# Shaping a nanobody against a MafI family immunity protein

The target is a MafI family immunity protein from Streptomyces. Its site combines helices and loops bearing aromatic, aliphatic and charged side chains. The structures and binding effects described here are all computed, not measured.

Target sequence: MTHDRAALAASWKRTRTHLDSARAYFAPLPGIDLSTTTEFLDHNELGLAFDCMVHLADDLGLPLDFWRHMDRAAREMRLYSDEPHMPHREAAASCRRHLAAASERD

Starting nanobody: QLQLVESGGGLVQAGGSLRLSCTASGSTYAMGWFRQGPGKEREFVAVIFVSSGKTYYVDSVKGRFTISRDNAKNTLYLQMNSLKSEDTAVYYCAADTLGYGGIFQYWGKGTRVTVSS

Structure prediction before any mutation:
């Protein structure tokens, strides 16, 4: 149905905006390889891009706003659902932990 | 509605090899493998983009696993070599048919791989 596709496309665009905003936090950091993340974004595989970005960020101590962008992307993609077979659950759980930790520091 | 059917799981000794297969009932933009180990969340393993043939892997399997696809048969493969106990998991075939929307829409029921020491 056309409206179902339109709603999915709108959700995709909001998710992409959140991930692009988060990705910008890597730009000033030397030695960060964004090639895989960029390829996933270019292929519209936003869940895989999210996964890559969580792993890249794991040891970098990025600020609260980075994790807020990531959290918004995860909510748009419904990655916190208890559905069986929900993809990227490890990355989503990590995102929540980092968001909580960053909130405590700010 | 796309259907995905996996096969090829089983019990294998560490250092051994297995090949997983997944047959798709229709066209796909990307296909991939995910796995869920005991006590762990589901994680990405590998993806292939159908038109370009480009592939990407999680770091822990690079050099040991190879994803490939027979386009004529709509069949996805995962060749797993040098298996480790850490590779023990249920392996799920997944497909993205849209090329947008951000996630894989279709999932198989999974095939179990057990790697014994």
């Amino acid at each position: 149905m056309t409206h179902d596709r339109a709603a999915l496309a709108a959700s995709w665009k909001r998710t992409r905006t959140h991930l692009d905003s988060a990705r910008a936090y890597f730009a000033p950091l030397p030695g960060i390889d964004l090639s895989t993340t960029t390829e996933f974004l270019d292929h519209n595989e936003l869940g895989l891009a999210f996964d890559c970005m969580v792993h890249l960020a794991d040891d970098l101590g990025l600020p609260l706003d980075f994790w807020r962008h990531m959290d918004r992307a995860a909510r748009e993609m419904r990655l916190y659902s208890d559905e069986p077979h929900m993809p990227h659950r490890e990355a989503a759980a990590s995102c929540r932990r980092h968001l909580a930790a960053a909130s405590e520091r700010d | 509605q796309l259907q995905l059917v996996e096969s090829g799981g089983g019990l294998v000794q560490a250092g051994g090899s297995l090949r997983l297969s997944c047959t798709a009932s229709g066209s796909t933009y990307a296909m991939g493998w995910f796995r869920q180990g005991p006590g762990k969340e589901r994680e990405f393993v590998a993806v292939i983009f159908v038109s370009s043939g480009k592939t990407y892997y999680v770091d822990s399997v690079k050099g040991r696993f190879t994803i490939s696809r027979d386009n004529a048969k709509n069949t996805l493969y995962l060749q797993m070599n040098s298996l480790k106990s850490e590779d023990t998991a249920v392996y799920y075939c997944a497909a993205d048919t849209l090329g947008y929307g951000g996630i894989f829409q279709y999932w198989g029921k999974g095939t179990r791989v057990t790697v014994s020491s």

Numbering is sequential along each chain, not by an antibody scheme. Each design modifies the running best, initially the starting nanobody.

## CDR3 and the target's Trp12

In the binder's third recognition loop, CDR3, Tyr100 rests on target Leu8 and Trp12, while Gly102 forms backbone hydrogen bonds with target Leu46 and Gly47. What follows from swapping tyrosine 100 to proline and glycine 102 to lysine?

Predicted binding is weaker, and the swaps are dropped. No reliable binding arrangement emerges. Both swaps restrict the backbone and may distort the loop, but neither can be blamed alone.

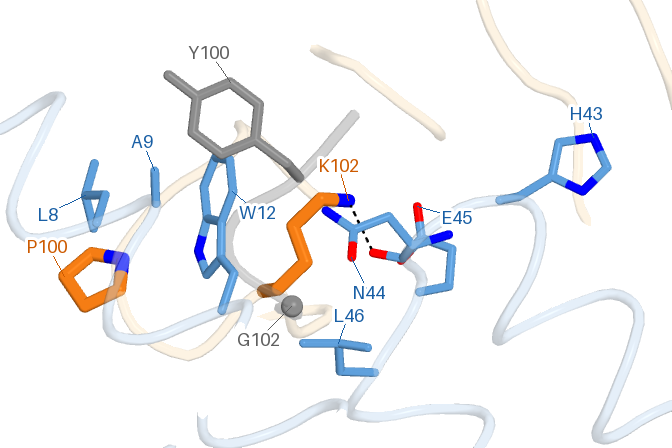
Tyrosine 100 to proline and glycine 102 to lysine near target Leu8, Trp12 and Leu46, with old side chains gray, new ones orange and target residues blue. Only one of the repeated predictions is pictured each time, with dashes for its possible hydrogen bonds; a bond that most other predictions lack is treated as absent in the text.

## Around the target's Glu39 helix

Binder Ala30 grazes target Glu45, and binder Tyr56 lies against target Thr36, Glu39 and Phe40, hydrogen bonding to Glu39. How does a design with alanine 30 to glutamine and tyrosine 56 to methionine fare?

Computed binding goes down, so the starting design stays. The variant cannot be placed with confidence. Losing tyrosine's ring and hydroxyl is a plausible cause, though the larger residue at 30 could contribute.

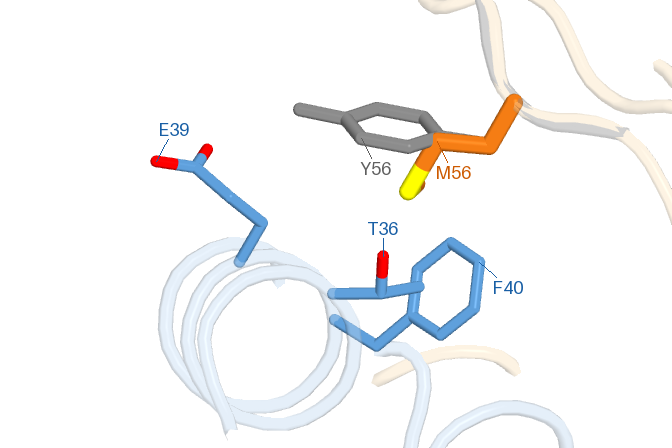
Tyrosine 56 to methionine, laid onto the earlier design's pose beside target Thr36, Glu39 and Phe40.

Lys54, in the binder's CDR2, forms a salt bridge with target Glu39. What does swapping lysine 54 to serine do?

Predicted binding is essentially unchanged, and lysine stays. Serine makes no lasting contact, suggesting that the bridge contributes little, as is common for ion pairs exposed to water.

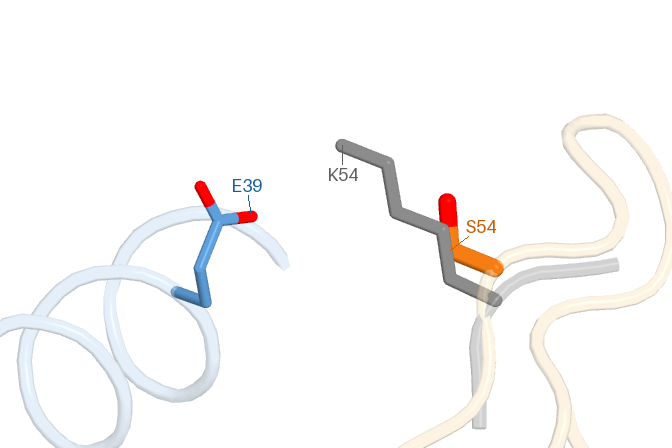
Lysine 54 to serine beside target Glu39.

Binder Lys54 still pairs with target Glu39, while Leu98 in CDR3 has no consistent partner. What about lysine 54 to arginine with leucine 98 to arginine?

Predicted affinity is higher, and this becomes the running best. Arg54 keeps the salt bridge, Arg98 brushes target Leu8, and binder Tyr29 gains a hydrogen bond to target His43. Either swap could be responsible.

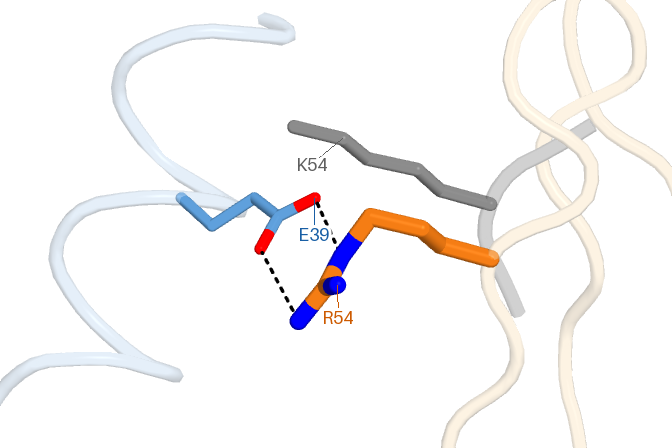
Lysine 54 to arginine beside target Glu39.

## The loops facing target Trp12 and His43 to Gly47

Binder Tyr100 now only skims target Trp12. Does swapping tyrosine 100 to glutamate change anything?

Predicted binding is much stronger, and the swap is carried forward. Glu100 makes a backbone-mediated hydrogen bond with target Asn44, and binder Trp107 settles against target His85. An acid probably suits this spot because the target's positive Arg5 is nearby.

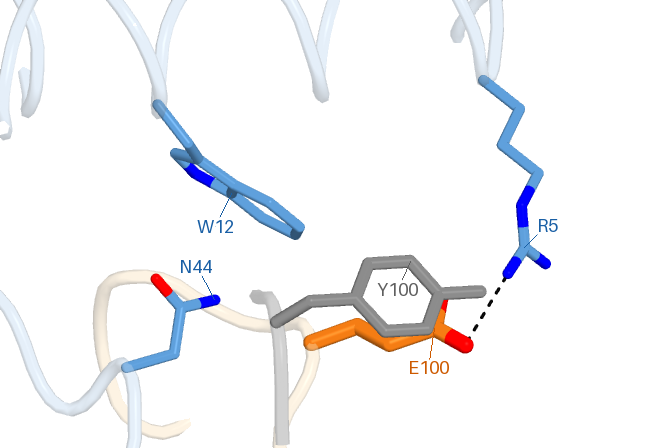
Tyrosine 100 to glutamate among target Arg5, Trp12 and Asn44.

Binder Gly102 bonds, backbone to backbone, with target Leu46 and Gly47. What comes of swapping glycine 102 to glutamate?

Computed binding falls sharply, so glycine stays. Glu102 hydrogen bonds to target Trp12 and touches Trp12, Leu46 and Met77, keeping the backbone bond to Gly47 but not Leu46. Farther away, binder Arg42 gains a bond to the target's His85 backbone, but binder Glu43 leaves target Glu90, and binder Tyr92 and Trp107 leave His85. Fitting a charge into these largely nonpolar surroundings may cost more than the new contacts return.

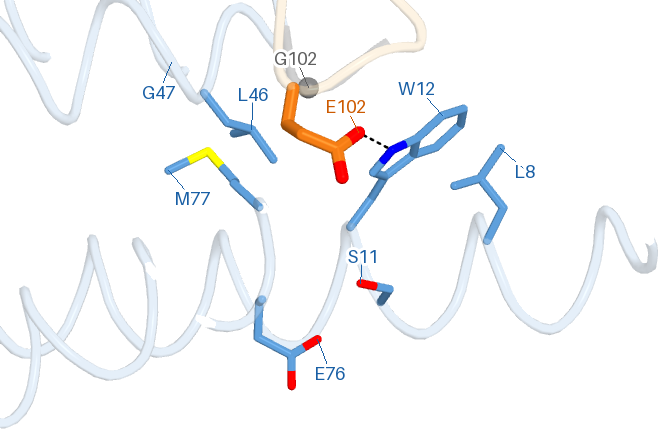
Glycine 102 to glutamate among target Trp12, Leu46, Gly47 and Met77.

Next door, binder Gly101 lightly touches target Trp12, Asn44 and Glu45. How does glycine 101 to alanine turn out?

Predicted affinity is lower, and the swap is discarded. Ala101 gains a backbone-mediated hydrogen bond with target Trp12, as does binder Gly99 with target Asn44, while binder Tyr92 loses target His85. These contacts do not readily explain the drop; the loop may need glycine's flexibility.

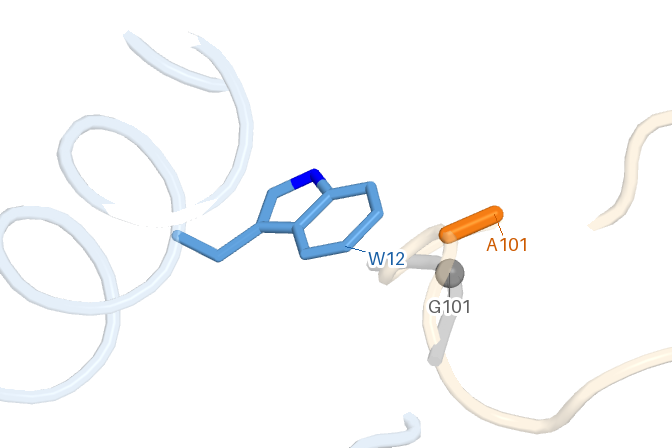
Glycine 101 to alanine beside target Trp12.

In CDR1, binder Tyr29 leans on target His43 and hydrogen bonds to it. What is the effect of tyrosine 29 to tryptophan?

Predicted binding is reduced, so tyrosine remains. Trp29 keeps the packing without the hydrogen bond. The missing hydroxyl probably matters more than the packing that binder Arg54 gains against target Glu39.

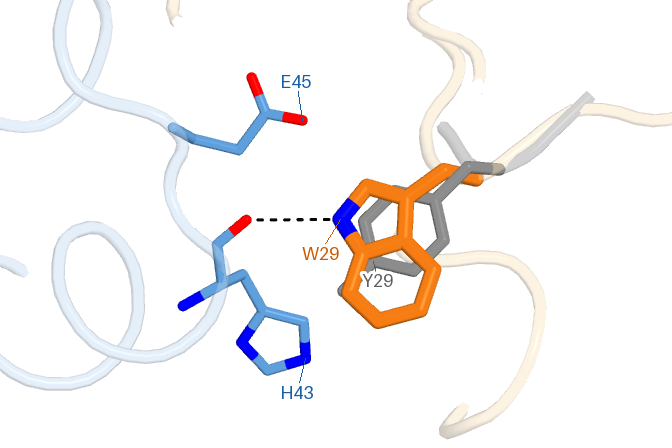
Tyrosine 29 to tryptophan near target His43 and Glu45.

Binder Asp96, early in CDR3, sits close to target Glu45, another negative charge. What happens on swapping aspartate 96 to lysine?

Predicted binding is far weaker, and aspartate stays. Although the charges now look complementary, no dependable pose is found, so contacts offer no explanation. Aspartate may help to shape the loop.

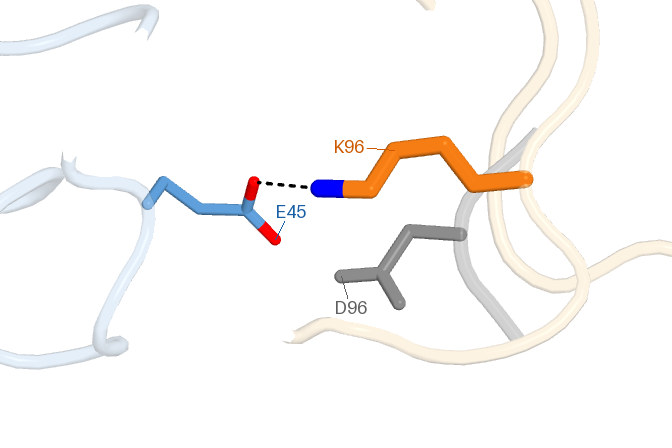
Aspartate 96 to lysine beside target Glu45.

Binder Glu100 has its backbone-mediated bond with target Asn44. Where does glutamate 100 to arginine lead?

Predicted affinity is much lower, so glutamate is kept. Arg100 lies against target Trp12, binder Gly101 now bonds with the Asn44 backbone, and binder Glu43 loses target Glu90. Repulsion from target Arg5 is a likely reason, consistent with glutamate's advantage over tyrosine.

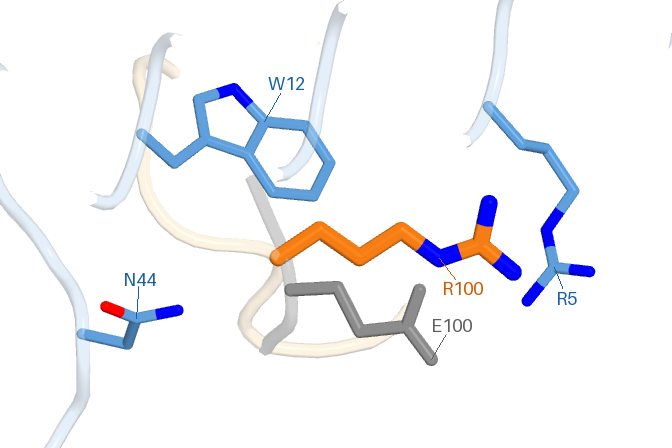
Glutamate 100 to arginine among target Arg5, Trp12 and Asn44.

## The target's Met77 and His85 loop

Ile103, in the binder's CDR3, nestles against target Met77 and Pro87. What does isoleucine 103 to glycine bring?

Computed binding goes up, giving a new running best. Gly103 merely grazes target Glu45, but other contacts shift. Binder Gln36 hydrogen bonds to target His85, binder Arg42 switches its bond to the His85 backbone, and binder Gly99 bonds with target Asn44. Binder Phe34 loses target His88, and Arg42 loses its backbone bond with target Glu90. Removing bulk may let the loop and framework settle more comfortably.

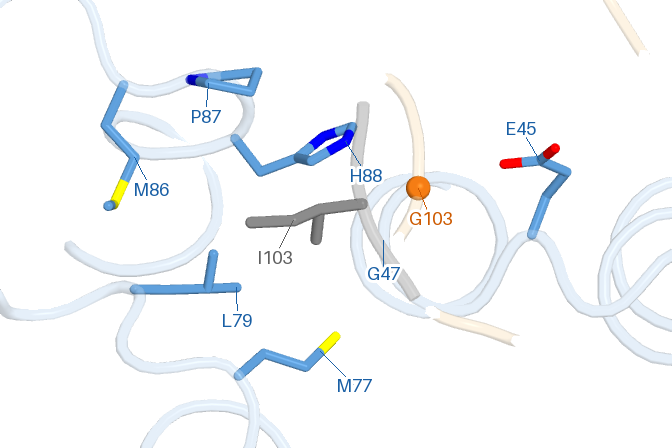
Isoleucine 103 to glycine near target Glu45, Met77 and Pro87.

## Across the site, from target Arg5 to Leu48

Binder Arg98 now lies near target Arg5, which is also positive. How does arginine 98 to serine compare?

Predicted affinity is about the same, and arginine stays. Serine finds no regular partner, suggesting that neither the arginine nor its repulsion matters much.

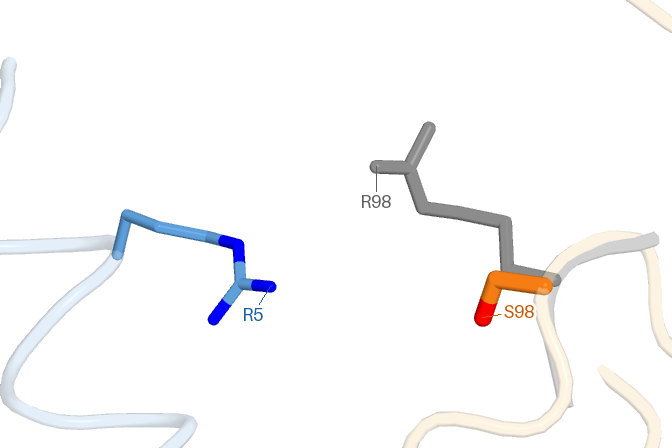
Arginine 98 to serine near target Arg5.

Binder Arg54 pairs with target Glu39, and binder Gly102 now just brushes target Trp12. What results from arginine 54 to asparagine plus glycine 102 to isoleucine?

Predicted binding is greatly reduced, and neither swap is kept. Asn54 hardly reaches Glu39, Ile102 presses on Trp12, and binder Arg42 loses its bond to the target's His85 backbone. Since serine was tolerated at 54 and glutamate was costly at 102, suspicion falls on isoleucine, though this design does not isolate it.

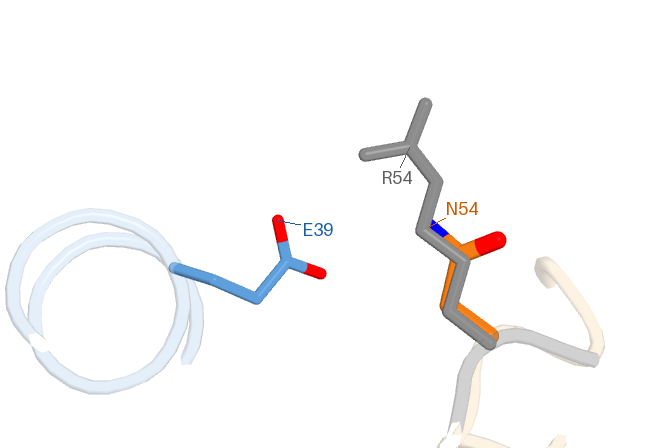
Arginine 54 to asparagine beside target Glu39.

Binder Gly99 bonds through its backbone to target Asn44, while binder Phe104 covers target Glu45 and Leu48. What about glycine 99 to serine with phenylalanine 104 to leucine?

Computed binding drops steeply, leaving the running best in place. Ser99 loses the bond, and Leu104 retains only Leu48. The framework contacts also rearrange, with binder Gln36 releasing target His85 and binder Phe34 moving from target Pro87 to His88. An altered turn, the missing ring or both could be responsible.

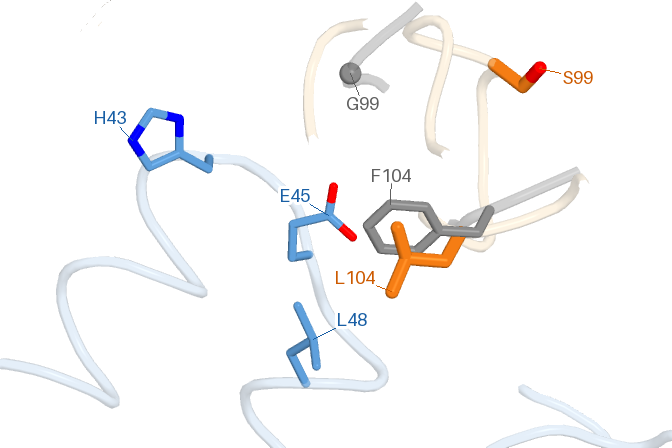
Glycine 99 to serine and phenylalanine 104 to leucine near target His43, Glu45 and Leu48.

Binder Asp96 neighbors target Glu45, and binder Phe104 contacts both Glu45 and Leu48. How do aspartate 96 to tyrosine and phenylalanine 104 to threonine fare together?

Predicted affinity is far lower, and both are dropped. The binder's placement is uncertain, as it was with lysine at 96. That fits a structural role for aspartate, although threonine also offers less nonpolar surface than phenylalanine.

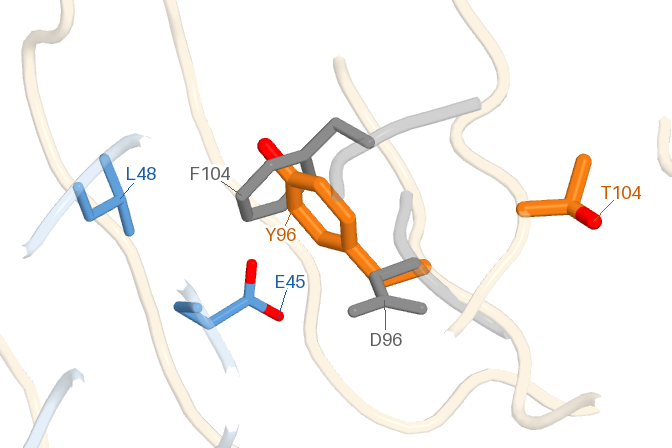
Aspartate 96 to tyrosine and phenylalanine 104 to threonine, laid onto the earlier design's pose beside target Glu45 and Leu48.

Binder Tyr56 spans target Thr36, Glu39 and Phe40, and binder Gly99 bonds with target Asn44. What follows from tyrosine 56 to arginine and glycine 99 to glutamine?

This design has much weaker predicted binding and is set aside. Arg56 keeps the packing, adding a hydrogen bond to Thr36 and a salt bridge with Glu39. Gln99, however, has no stable contact, and binder Glu100 loses the salt bridge with target Arg5 and the packing against target Trp12 that it has in the running best. Disturbance of CDR3 may outweigh the gains, but the swaps cannot be separated.

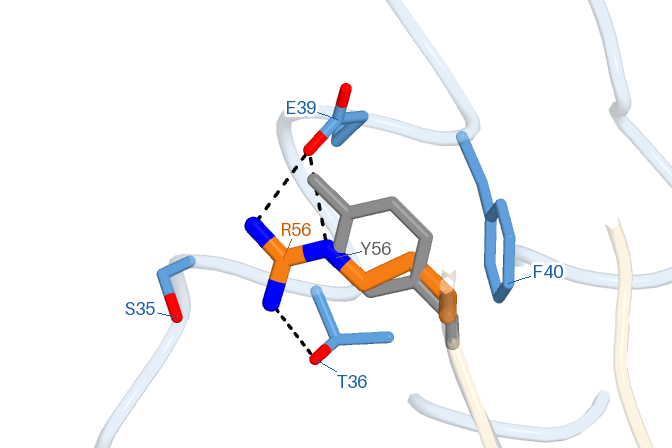
Tyrosine 56 to arginine beside target Thr36, Glu39 and Phe40.

Binder Arg98 still sits near the positive target Arg5. What does arginine 98 to aspartate do?

Computed binding holds roughly level, and arginine is retained. Asp98 forms no persistent contact, and binder Arg42 loses its bond to the target's His85 backbone. Position 98 seems largely indifferent to charge.

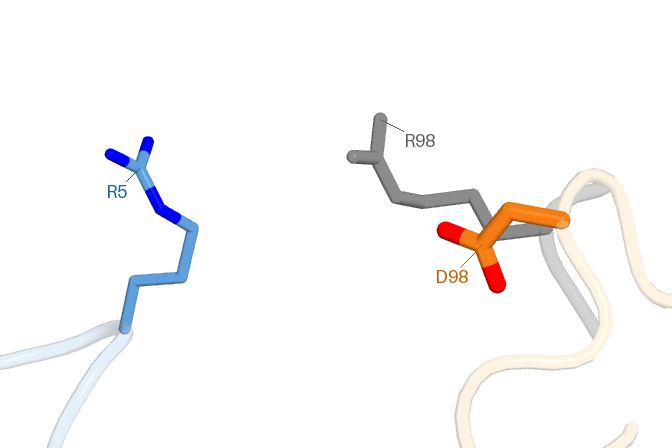
Arginine 98 to aspartate near target Arg5.

## The whole interface

The best design overall carries lysine 54 to arginine, leucine 98 to arginine, tyrosine 100 to glutamate and isoleucine 103 to glycine. Its predicted binding is far stronger than the starting nanobody's, and its interface is modelled with confidence.

Final nanobody: QLQLVESGGGLVQAGGSLRLSCTASGSTYAMGWFRQGPGKEREFVAVIFVSSGRTYYVDSVKGRFTISRDNAKNTLYLQMNSLKSEDTAVYYCAADTRGEGGGFQYWGKGTRVTVSS

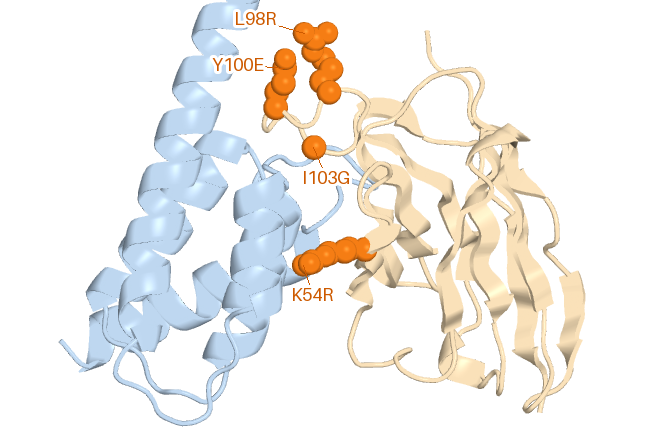
The final complex, with the target pale blue, the binder pale orange and side chains that differ from the start as orange spheres.

The predictions favor aromatic binder residues across the middle of the site: Tyr29 with its hydroxyl at target His43 and, on the evidence of paired swaps only, Tyr56 on the Glu39 helix and Phe104 over target Glu45 and Leu48. Binder Phe44, Val47 and Phe49 together cover target Phe40 and Leu48, while binder Phe34, Gln36, Glu41, Arg42 and Trp107 meet the target from His85 to Glu90, though none of these positions is varied.

In CDR3, the predictions favor glutamate at 100 near target Arg5, aspartate at 96 despite its acidic neighbor, and glycines at 101, 102, 103 and probably 99. Position 98 is permissive, and arginine fits at 54 although a salt bridge there appears dispensable. They disfavor positive charge at 96 or 100 and added bulk at the loop's glycines, even when a larger side chain makes new contacts.